Scientist: The target is a DUF5615 domain-containing protein: MRILIDMNLSPRWVEFFQKNDIEAIHWMKVGRPNDADKVIFQFASANDYIVFTNDLDFGAILAATQAKSPSVFQLKSQDLLPDAIGEIVVRCLNQYKNYIEEGSLITFDINKIRVRILPLK

The starting binder is a nanobody, numbered sequentially along its chain: EVQLLESGGGEVQPGGSLRLSCAASGFTFSSYSMHWYRQAPGKQREWVSTISPGGVIWYAESVKGRFTISRDNAKNTLYLQMSSLRAEDTAVYYCARRDDSRIYILVWGQGTLVTVKP

Computed backbone of the complex, before any changes:
Amino acid sequence: MRILIDMNLSPRWVEFFQKNDIEAIHWMKVGRPNDADKVIFQFASANDYIVFTNDLDFGAILAATQAKSPSVFQLKSQDLLPDAIGEIVVRCLNQYKNYIEEGSLITFDINKIRVRILPLK
Amino acid sequence: EVQLLESGGGEVQPGGSLRLSCAASGFTFSSYSMHWYRQAPGKQREWVSTISPGGVIWYAESVKGRFTISRDNAKNTLYLQMSSLRAEDTAVYYCARRDDSRIYILVWGQGTLVTVKP
Repeated sequence: MRILIDMNLSPRWVEFFQKNDIEAIHWMKVGRPNDADKVIFQFASANDYIVFTNDLDFGAILAATQAKSPSVFQLKSQDLLPDAIGEIVVRCLNQYKNYIEEGSLITFDINKIRVRILPLK
Repeated sequence: EVQLLESGGGEVQPGGSLRLSCAASGFTFSSYSMHWYRQAPGKQREWVSTISPGGVIWYAESVKGRFTISRDNAKNTLYLQMSSLRAEDTAVYYCARRDDSRIYILVWGQGTLVTVKP
């Protein structure tokens, strides 16, 4: 798996994913802190990265554009650090790997996981 | 069978230039985004640059303004023109494309060594 970590999430996720044999890159190594979500989406689609984010706007963009990619893993947790949720996140990524590879929006909530196949609608 | 063969690596002084090539075969080259990655000794492989089928280009911040990616679809060849080389650019450089069976996985070339001597 190859993960693009949104600007709003800790760079510590890069090392955490790599220790779990998941390639990851943080947006700070690609672009600017104020780049629009569209720019991030274009990069992720062209470079085959899963978008890893806590920003709910990515779901709205997927719905508005009818995009089939990139897959988005969306955190809806109060704690966003790998020390707190990292192991559960990795288990979730592995459990839903086939949906991710097909193109999906995965919403990670501490109480439940939701999977929506792309394109939305 | 998909094959990616990098060439053009070598030793160069700081501030120097090199042009890397990647000869591709066994697939429809023009239909794929193509990537350059590099791996310095003792470090993890890191993304350098990408060019899409439509010619849209991205660079890592560390190489922006110094490296130029290009492709020649008629020759099935990917290029990386490197200039203003620095010691931290010393690495094995790889070209890559997406795996067809497992999206979010890359198929890699063998790599070509670039050494920037102090």

Colleague: All the structures and binding outcomes here come from computation rather than measurement.

Scientist: Would the S33N/I103T variant outcompete the starting design for the target?

Colleague: No, it is predicted to lose badly. In the starting binder, our baseline, Ser33 in CDR1 hydrogen-bonds to the backbone of target Ala46, and Ile103 in CDR3 rests against target Glu101. Asparagine lengthens the first side chain and threonine makes the second smaller and polar. The variant has no reliable bound model, so neither mutation can be singled out.

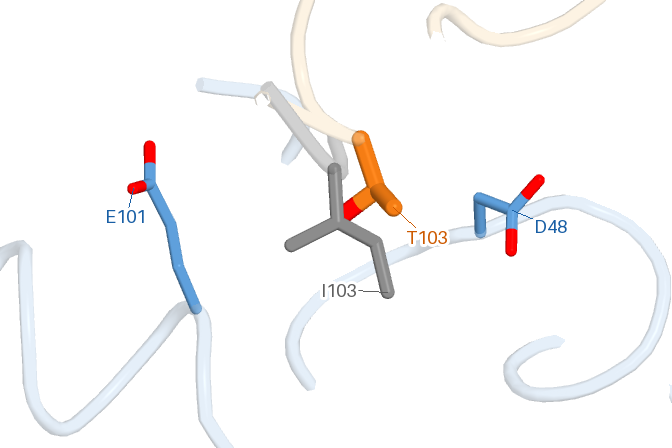
I103T overlaid on the baseline pose, with the old side chain gray, the new one orange and target Asp48 and Glu101 blue. Dashes in these pictures mark polar contacts in a single prediction; the discussion ignores those that don't recur across predictions.

Scientist: Is T50L/W58F/R102K predicted to be the better binder?

Colleague: No, predicted far worse. In CDR2, Thr50 hydrogen-bonds to target Asn47, while Trp58 lies against target helix residues Phe43 and Ala46. Leucine cannot make that bond and phenylalanine offers less surface, so either could loosen the hold on the helix. Binder Arg102 only grazes target Glu101.

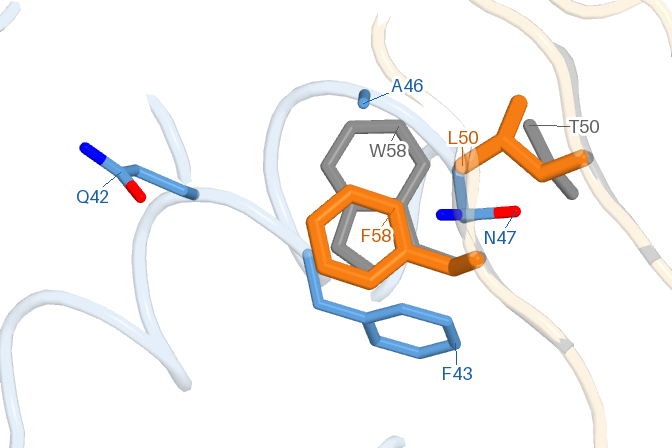
W58F/T50L on the baseline pose, with target Phe43, Ala46 and Asn47.

Scientist: What happens to affinity when W58I/Y104V/I105A/L106W is introduced?

Colleague: Predicted affinity falls sharply. Binder Tyr104 nestles among target Asp48, Tyr49, Ile50, Ile100 and Glu101 and hydrogen-bonds to target Ser71. Valine probably cannot fill that space. The binder also loses its ring at 58, trims the marginal Ile105, and gains bulk where Leu106 meets target Arg2, so the cause may be shared.

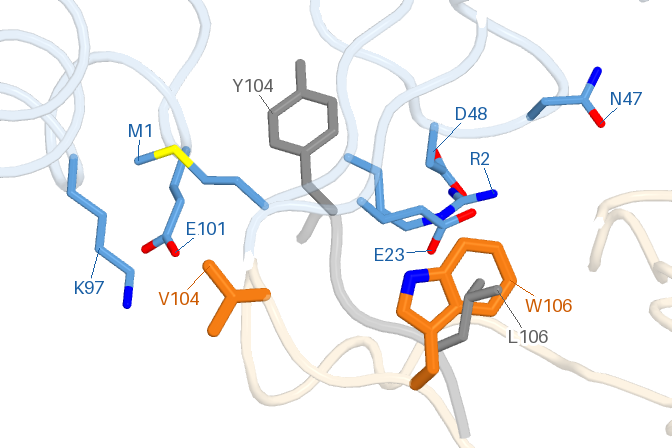
Y104V/L106W on the baseline pose, with target Arg2, Asp48 and Glu101.

Scientist: Would W58Y/Y104E outcompete the baseline?

Colleague: No, it is expected to lose by a wide margin. Binder position 58 stays aromatic, though smaller. At 104, glutamate would replace a ring with a negative charge near target Asp48 and Glu101. Repulsion and lost packing are plausible, but no dependable complex emerges to confirm them.

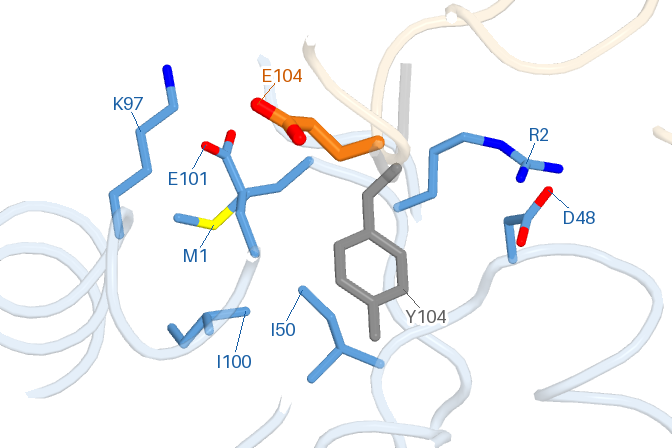
Y104E on the baseline pose, with target Asp48, Ile50 and Glu101.

Scientist: Is Y104K/L106I predicted to bind better?

Colleague: No, predicted much worse. Lysine could complement those acidic target residues, but its flexible chain is presumably a poor substitute for tyrosine's flat ring. Isoleucine also changes the shape offered to target Arg2.

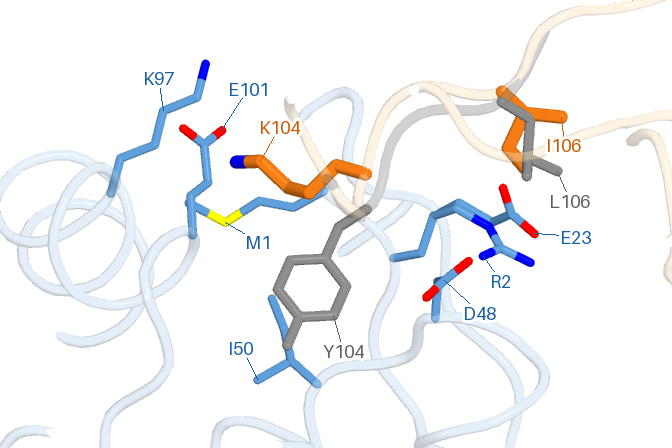
Y104K/L106I on the baseline pose, with target Arg2, Asp48 and Glu101.

Scientist: What does T50Y/I103K do to affinity?

Colleague: Computed affinity drops steeply. Tyrosine keeps a hydroxyl at binder position 50 but carries it much farther out, which may spoil the close fit with target Asn47. Lysine at 103 looks compatible with target Glu101, though this round cannot separate its effect.

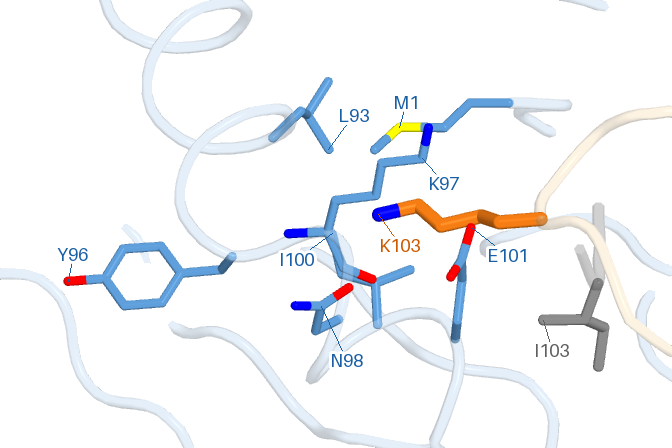
I103K on the baseline pose, with target Lys97, Ile100 and Glu101.

Scientist: Would H35Y/Y104F/L106I beat the baseline to the target?

Colleague: No, the prediction puts it far behind. Phenylalanine keeps the ring at 104 but has no hydroxyl to offer target Ser71. Meanwhile binder His35, which sits against target Asn47, grows larger, and Leu106 changes its branching. The hydroxyl may matter, but so may either of those mutations.

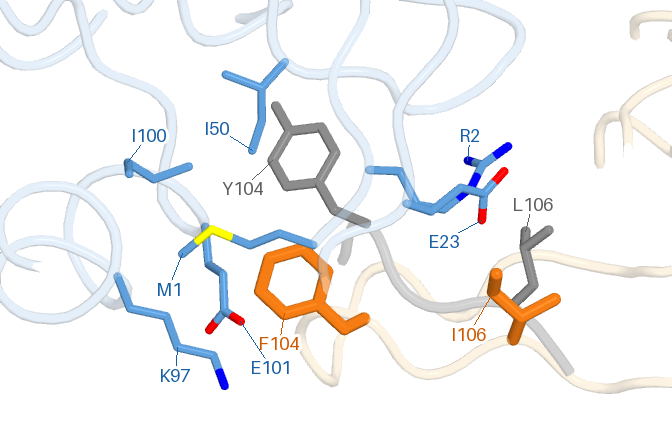
Y104F/L106I on the baseline pose, with target Arg2, Ile50 and Ile100.

Scientist: Is S33F/R98W/Y104A predicted to be the stronger binder?

Colleague: No, predicted far weaker. Binder Arg98 forms a salt bridge with target Asp48, which neutral tryptophan cannot reproduce. Phenylalanine at 33 gives up the hydrogen bond to target Ala46, and alanine removes nearly all of the side chain at 104. Any of these losses could contribute.

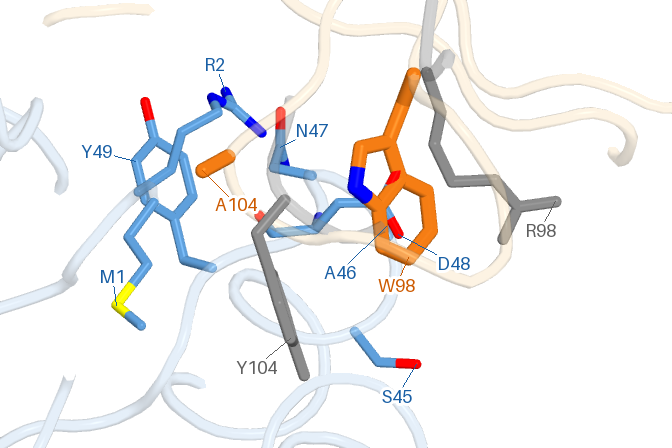
Y104A/R98W on the baseline pose, with target Ala46, Asp48 and Tyr49.

Scientist: How does affinity respond to D100T/I103F/Y104F/I105S?

Colleague: Modelled affinity falls a long way. Binder Asp100 has no lasting contact, and Ile105 only brushes target Met1. The missing hydroxyl at 104 or the new ring at 103, beside target Glu101, might be responsible, as might a reshaping of CDR3. The starting design remains the baseline.

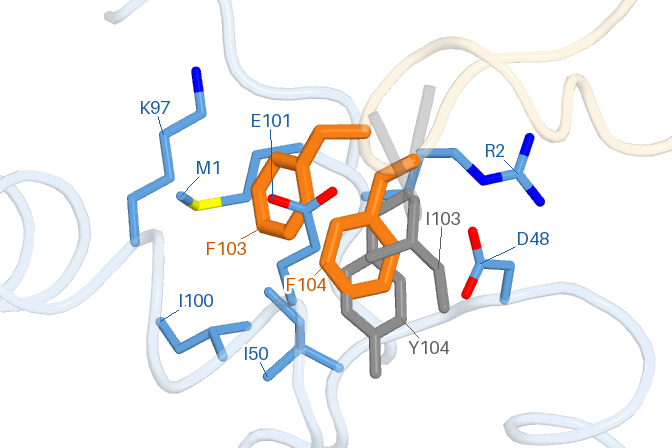
Y104F/I103F with target Asp48, Ile50, Ile100 and Glu101.

Scientist: Would S33N/L106Y outcompete the baseline?

Colleague: Yes, it is predicted to. Binder Asn33 keeps the bond to the backbone of target Ala46. Tyr106 still leans on target Arg2, as leucine does, and adds hydrogen bonds to target Asp48 and the backbone of target Asn47. Elsewhere, binder Tyr37 loses its bonds to target Arg2 and Tyr49, and binder Tyr104 loses its bond to the side chain of target Ser71.

A ring with a polar tip plausibly suits this charged patch, although the mutations are not tested separately. Both enter the baseline.

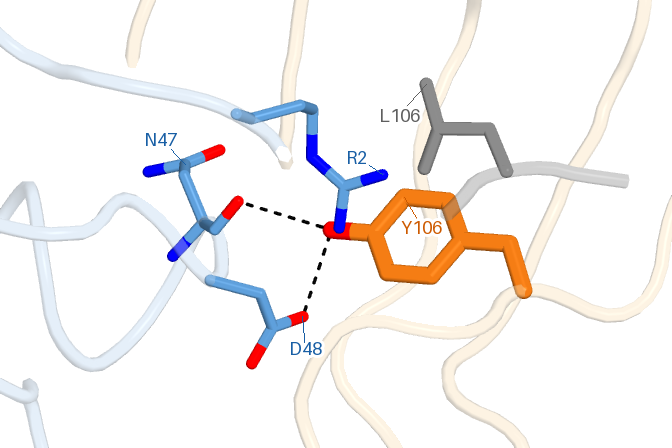
L106Y with target Arg2, Asn47 and Asp48.

Scientist: Is T50N/I103H/Y104W predicted to improve on that new baseline?

Colleague: No, predicted far worse. Binder Tyr104 still bonds to the backbone of target Ser71, and tryptophan may be too bulky for its site. Asparagine at 50 would alter the bonding geometry with target Asn47, while histidine replaces an Ile103 that now rests on target Glu102.

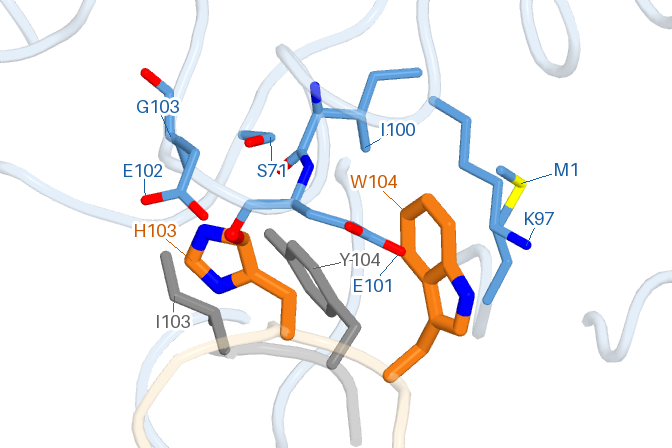
Y104W/I103H with target Ser71, Glu101 and Glu102.

Scientist: What happens to affinity with R98K/Y104L/Y106R?

Colleague: It is predicted to fall heavily. Binder Arg98 now reaches both Asp48 and the Ser45 backbone on the target. Lysine keeps its charge but lacks its broad hydrogen-bonding head. Both tyrosine rings also disappear, and arginine at 106 might be repelled by target Arg2.

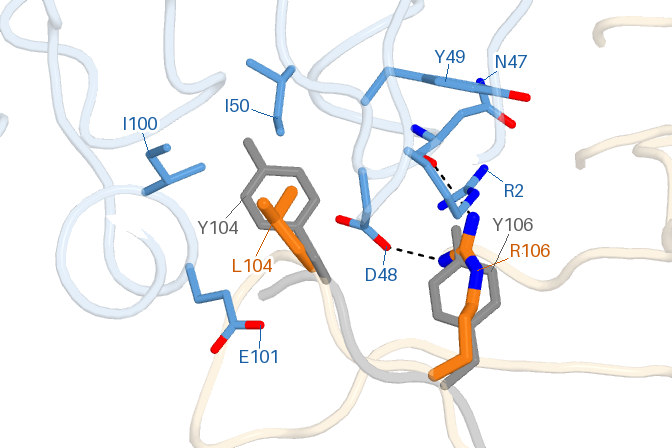
Y104L/Y106R with target Arg2, Asp48, Tyr49 and Ile50.

Scientist: Would R98I/I103Y win out over the baseline?

Colleague: No, it is expected to trail far behind. Isoleucine at 98 can neither pair with target Asp48 nor supply the bond to target Ser45. That is a reasonable explanation, although the larger residue at 103, near target Glu102, could also be costly.

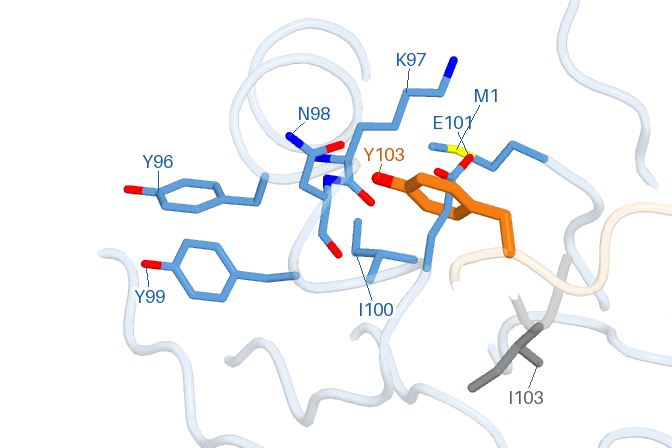
I103Y on the baseline pose, with target Lys97, Ile100 and Glu101.

Scientist: Is P53S/I103R/I105E predicted to be the better binder?

Colleague: Yes, predicted better. Binder Arg103 trades isoleucine's packing against target Glu102 for glancing contacts that include target Asp48, Ser69, Glu101 and Glu102, so its charge may suit this largely acidic area. Binder Glu105 hydrogen-bonds to the backbone of target Met1, whereas isoleucine only skims target Glu101. Position 53 has no steady contact either way.

Binder Tyr37 also regains its bonds to target Arg2 and Tyr49, while binder Lys64 loses one to the backbone of target Val30. The credit cannot be divided, and all three mutations carry forward.

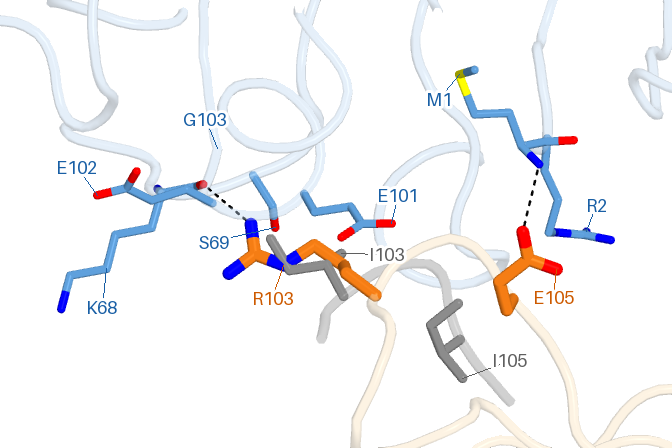
I103R/I105E with target Met1, Ser69, Glu101 and Glu102.

Scientist: Where does affinity go with W58R/R103Y/Y106R?

Colleague: Sharply down, in the prediction. Arginine at 58 would put a charge against hydrophobic target Phe43 and Ala46. Position 103 loses its charge near the target's glutamates, and 106 loses the ring spanning target Arg2 and Asp48. Each seems unfavorable, but the variant cannot be placed with any certainty.

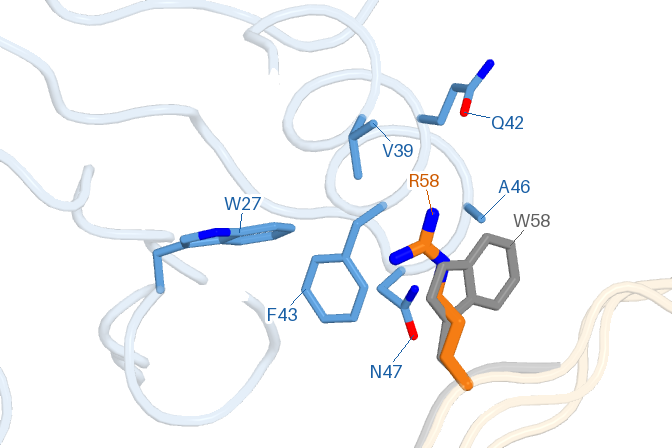
W58R on the baseline pose, with target Gln42, Phe43 and Ala46.

Scientist: Would G54D/G55L/D99H/S101D outcompete the baseline?

Colleague: Yes, the prediction is that it would. None of these binder positions touches the target steadily beforehand, and afterward only Asp101 makes a faint contact, with target Glu101. Their own contacts therefore don't explain the gain.

Nearby, binder Arg103 gains hydrogen bonds to target Ser69 and, through its own backbone, to target Glu101, while binder Glu105 loses its bond to target Met1. The mutations may act indirectly by adjusting how CDR3 sits. All four join the baseline.

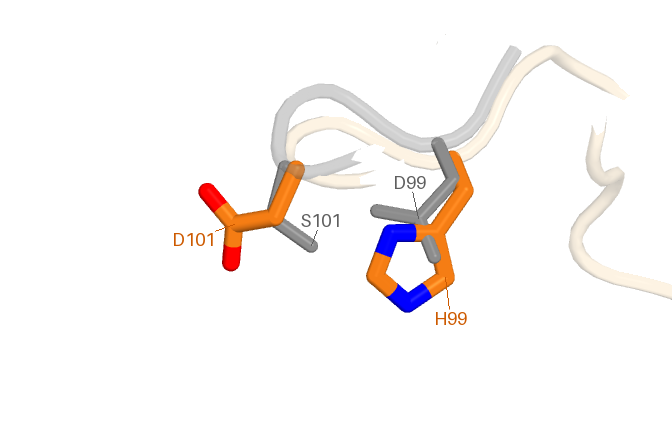
S101D/D99H, with no target residue close enough to be drawn.

Scientist: Is R103S/Y104K/Y106A predicted to bind better?

Colleague: No, predicted much worse. Serine is probably too short to reach target Ser69 as arginine does. Lysine removes the ring lodged among target Tyr49, Ile50 and Ile100, and alanine cannot keep the bonds that binder Tyr106 now makes to target Arg2, Asn47 and Asp48. The baseline stands.

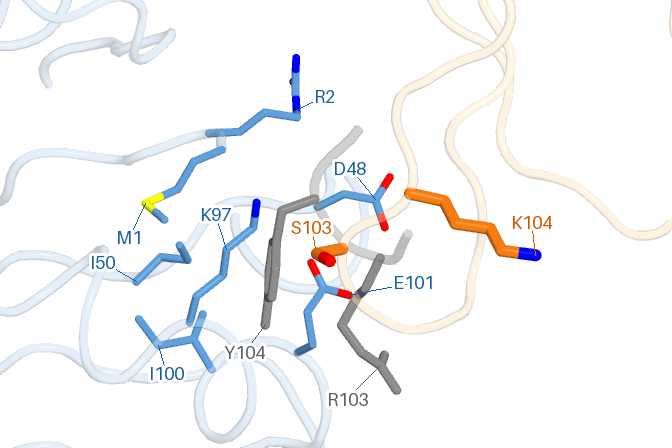
Y104K/R103S on the baseline pose, with target Asp48, Ile50, Ile100 and Glu101.

Scientist: Which design comes out best overall?

Colleague: The one carrying S33N/P53S/G54D/G55L/D99H/S101D/I103R/I105E/L106Y. Its interface is modelled with confidence, and it is predicted to bind far better than the starting design.

Its sequence is: EVQLLESGGGEVQPGGSLRLSCAASGFTFSSYNMHWYRQAPGKQREWVSTISSDLVIWYAESVKGRFTISRDNAKNTLYLQMSSLRAEDTAVYYCARRHDDRRYEYVWGQGTLVTVKP

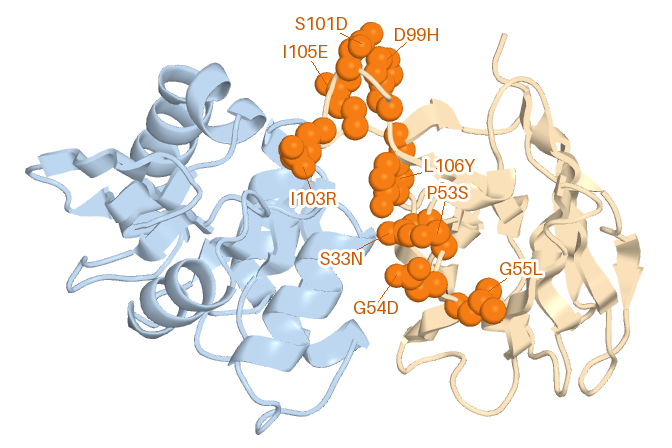
The whole final complex, with the target pale blue, the binder pale orange and the side chains that differ from the start as orange spheres.

Scientist: So what does this target want from a binder?

Colleague: The predictions favor a CDR3 that combines aromatic packing with polar bonds. Binder Tyr104 fills the site around target Tyr49, Ile50 and Ile100 and bonds to the target's Ser71 backbone, while binder Tyr106 links target Arg2, Asn47 and Asp48. Arginine is favored at 98, for the salt bridge to target Asp48, and at 103, beside target Ser69 and Glu101.

Along the target helix, they favor modest polar side chains next to large hydrophobic rings. Binder Asn33 bonds to target Ala46, binder His35 and Thr50 bond to target Asn47, and binder Trp47 and Trp58 cover target Phe43. In the framework, Tyr37 bonds to target Arg2 and Tyr49, and Glu61 pairs backbones with target Lys29.

They argue against replacing binder Tyr104, even with another aromatic, and against exchanging Trp58 or Arg98, enlarging Thr50 or stripping the ring from 106. Those mutations always come with others, so each warning is an inference. The room for change appears to lie in the surrounding loop positions, with these central contacts kept intact.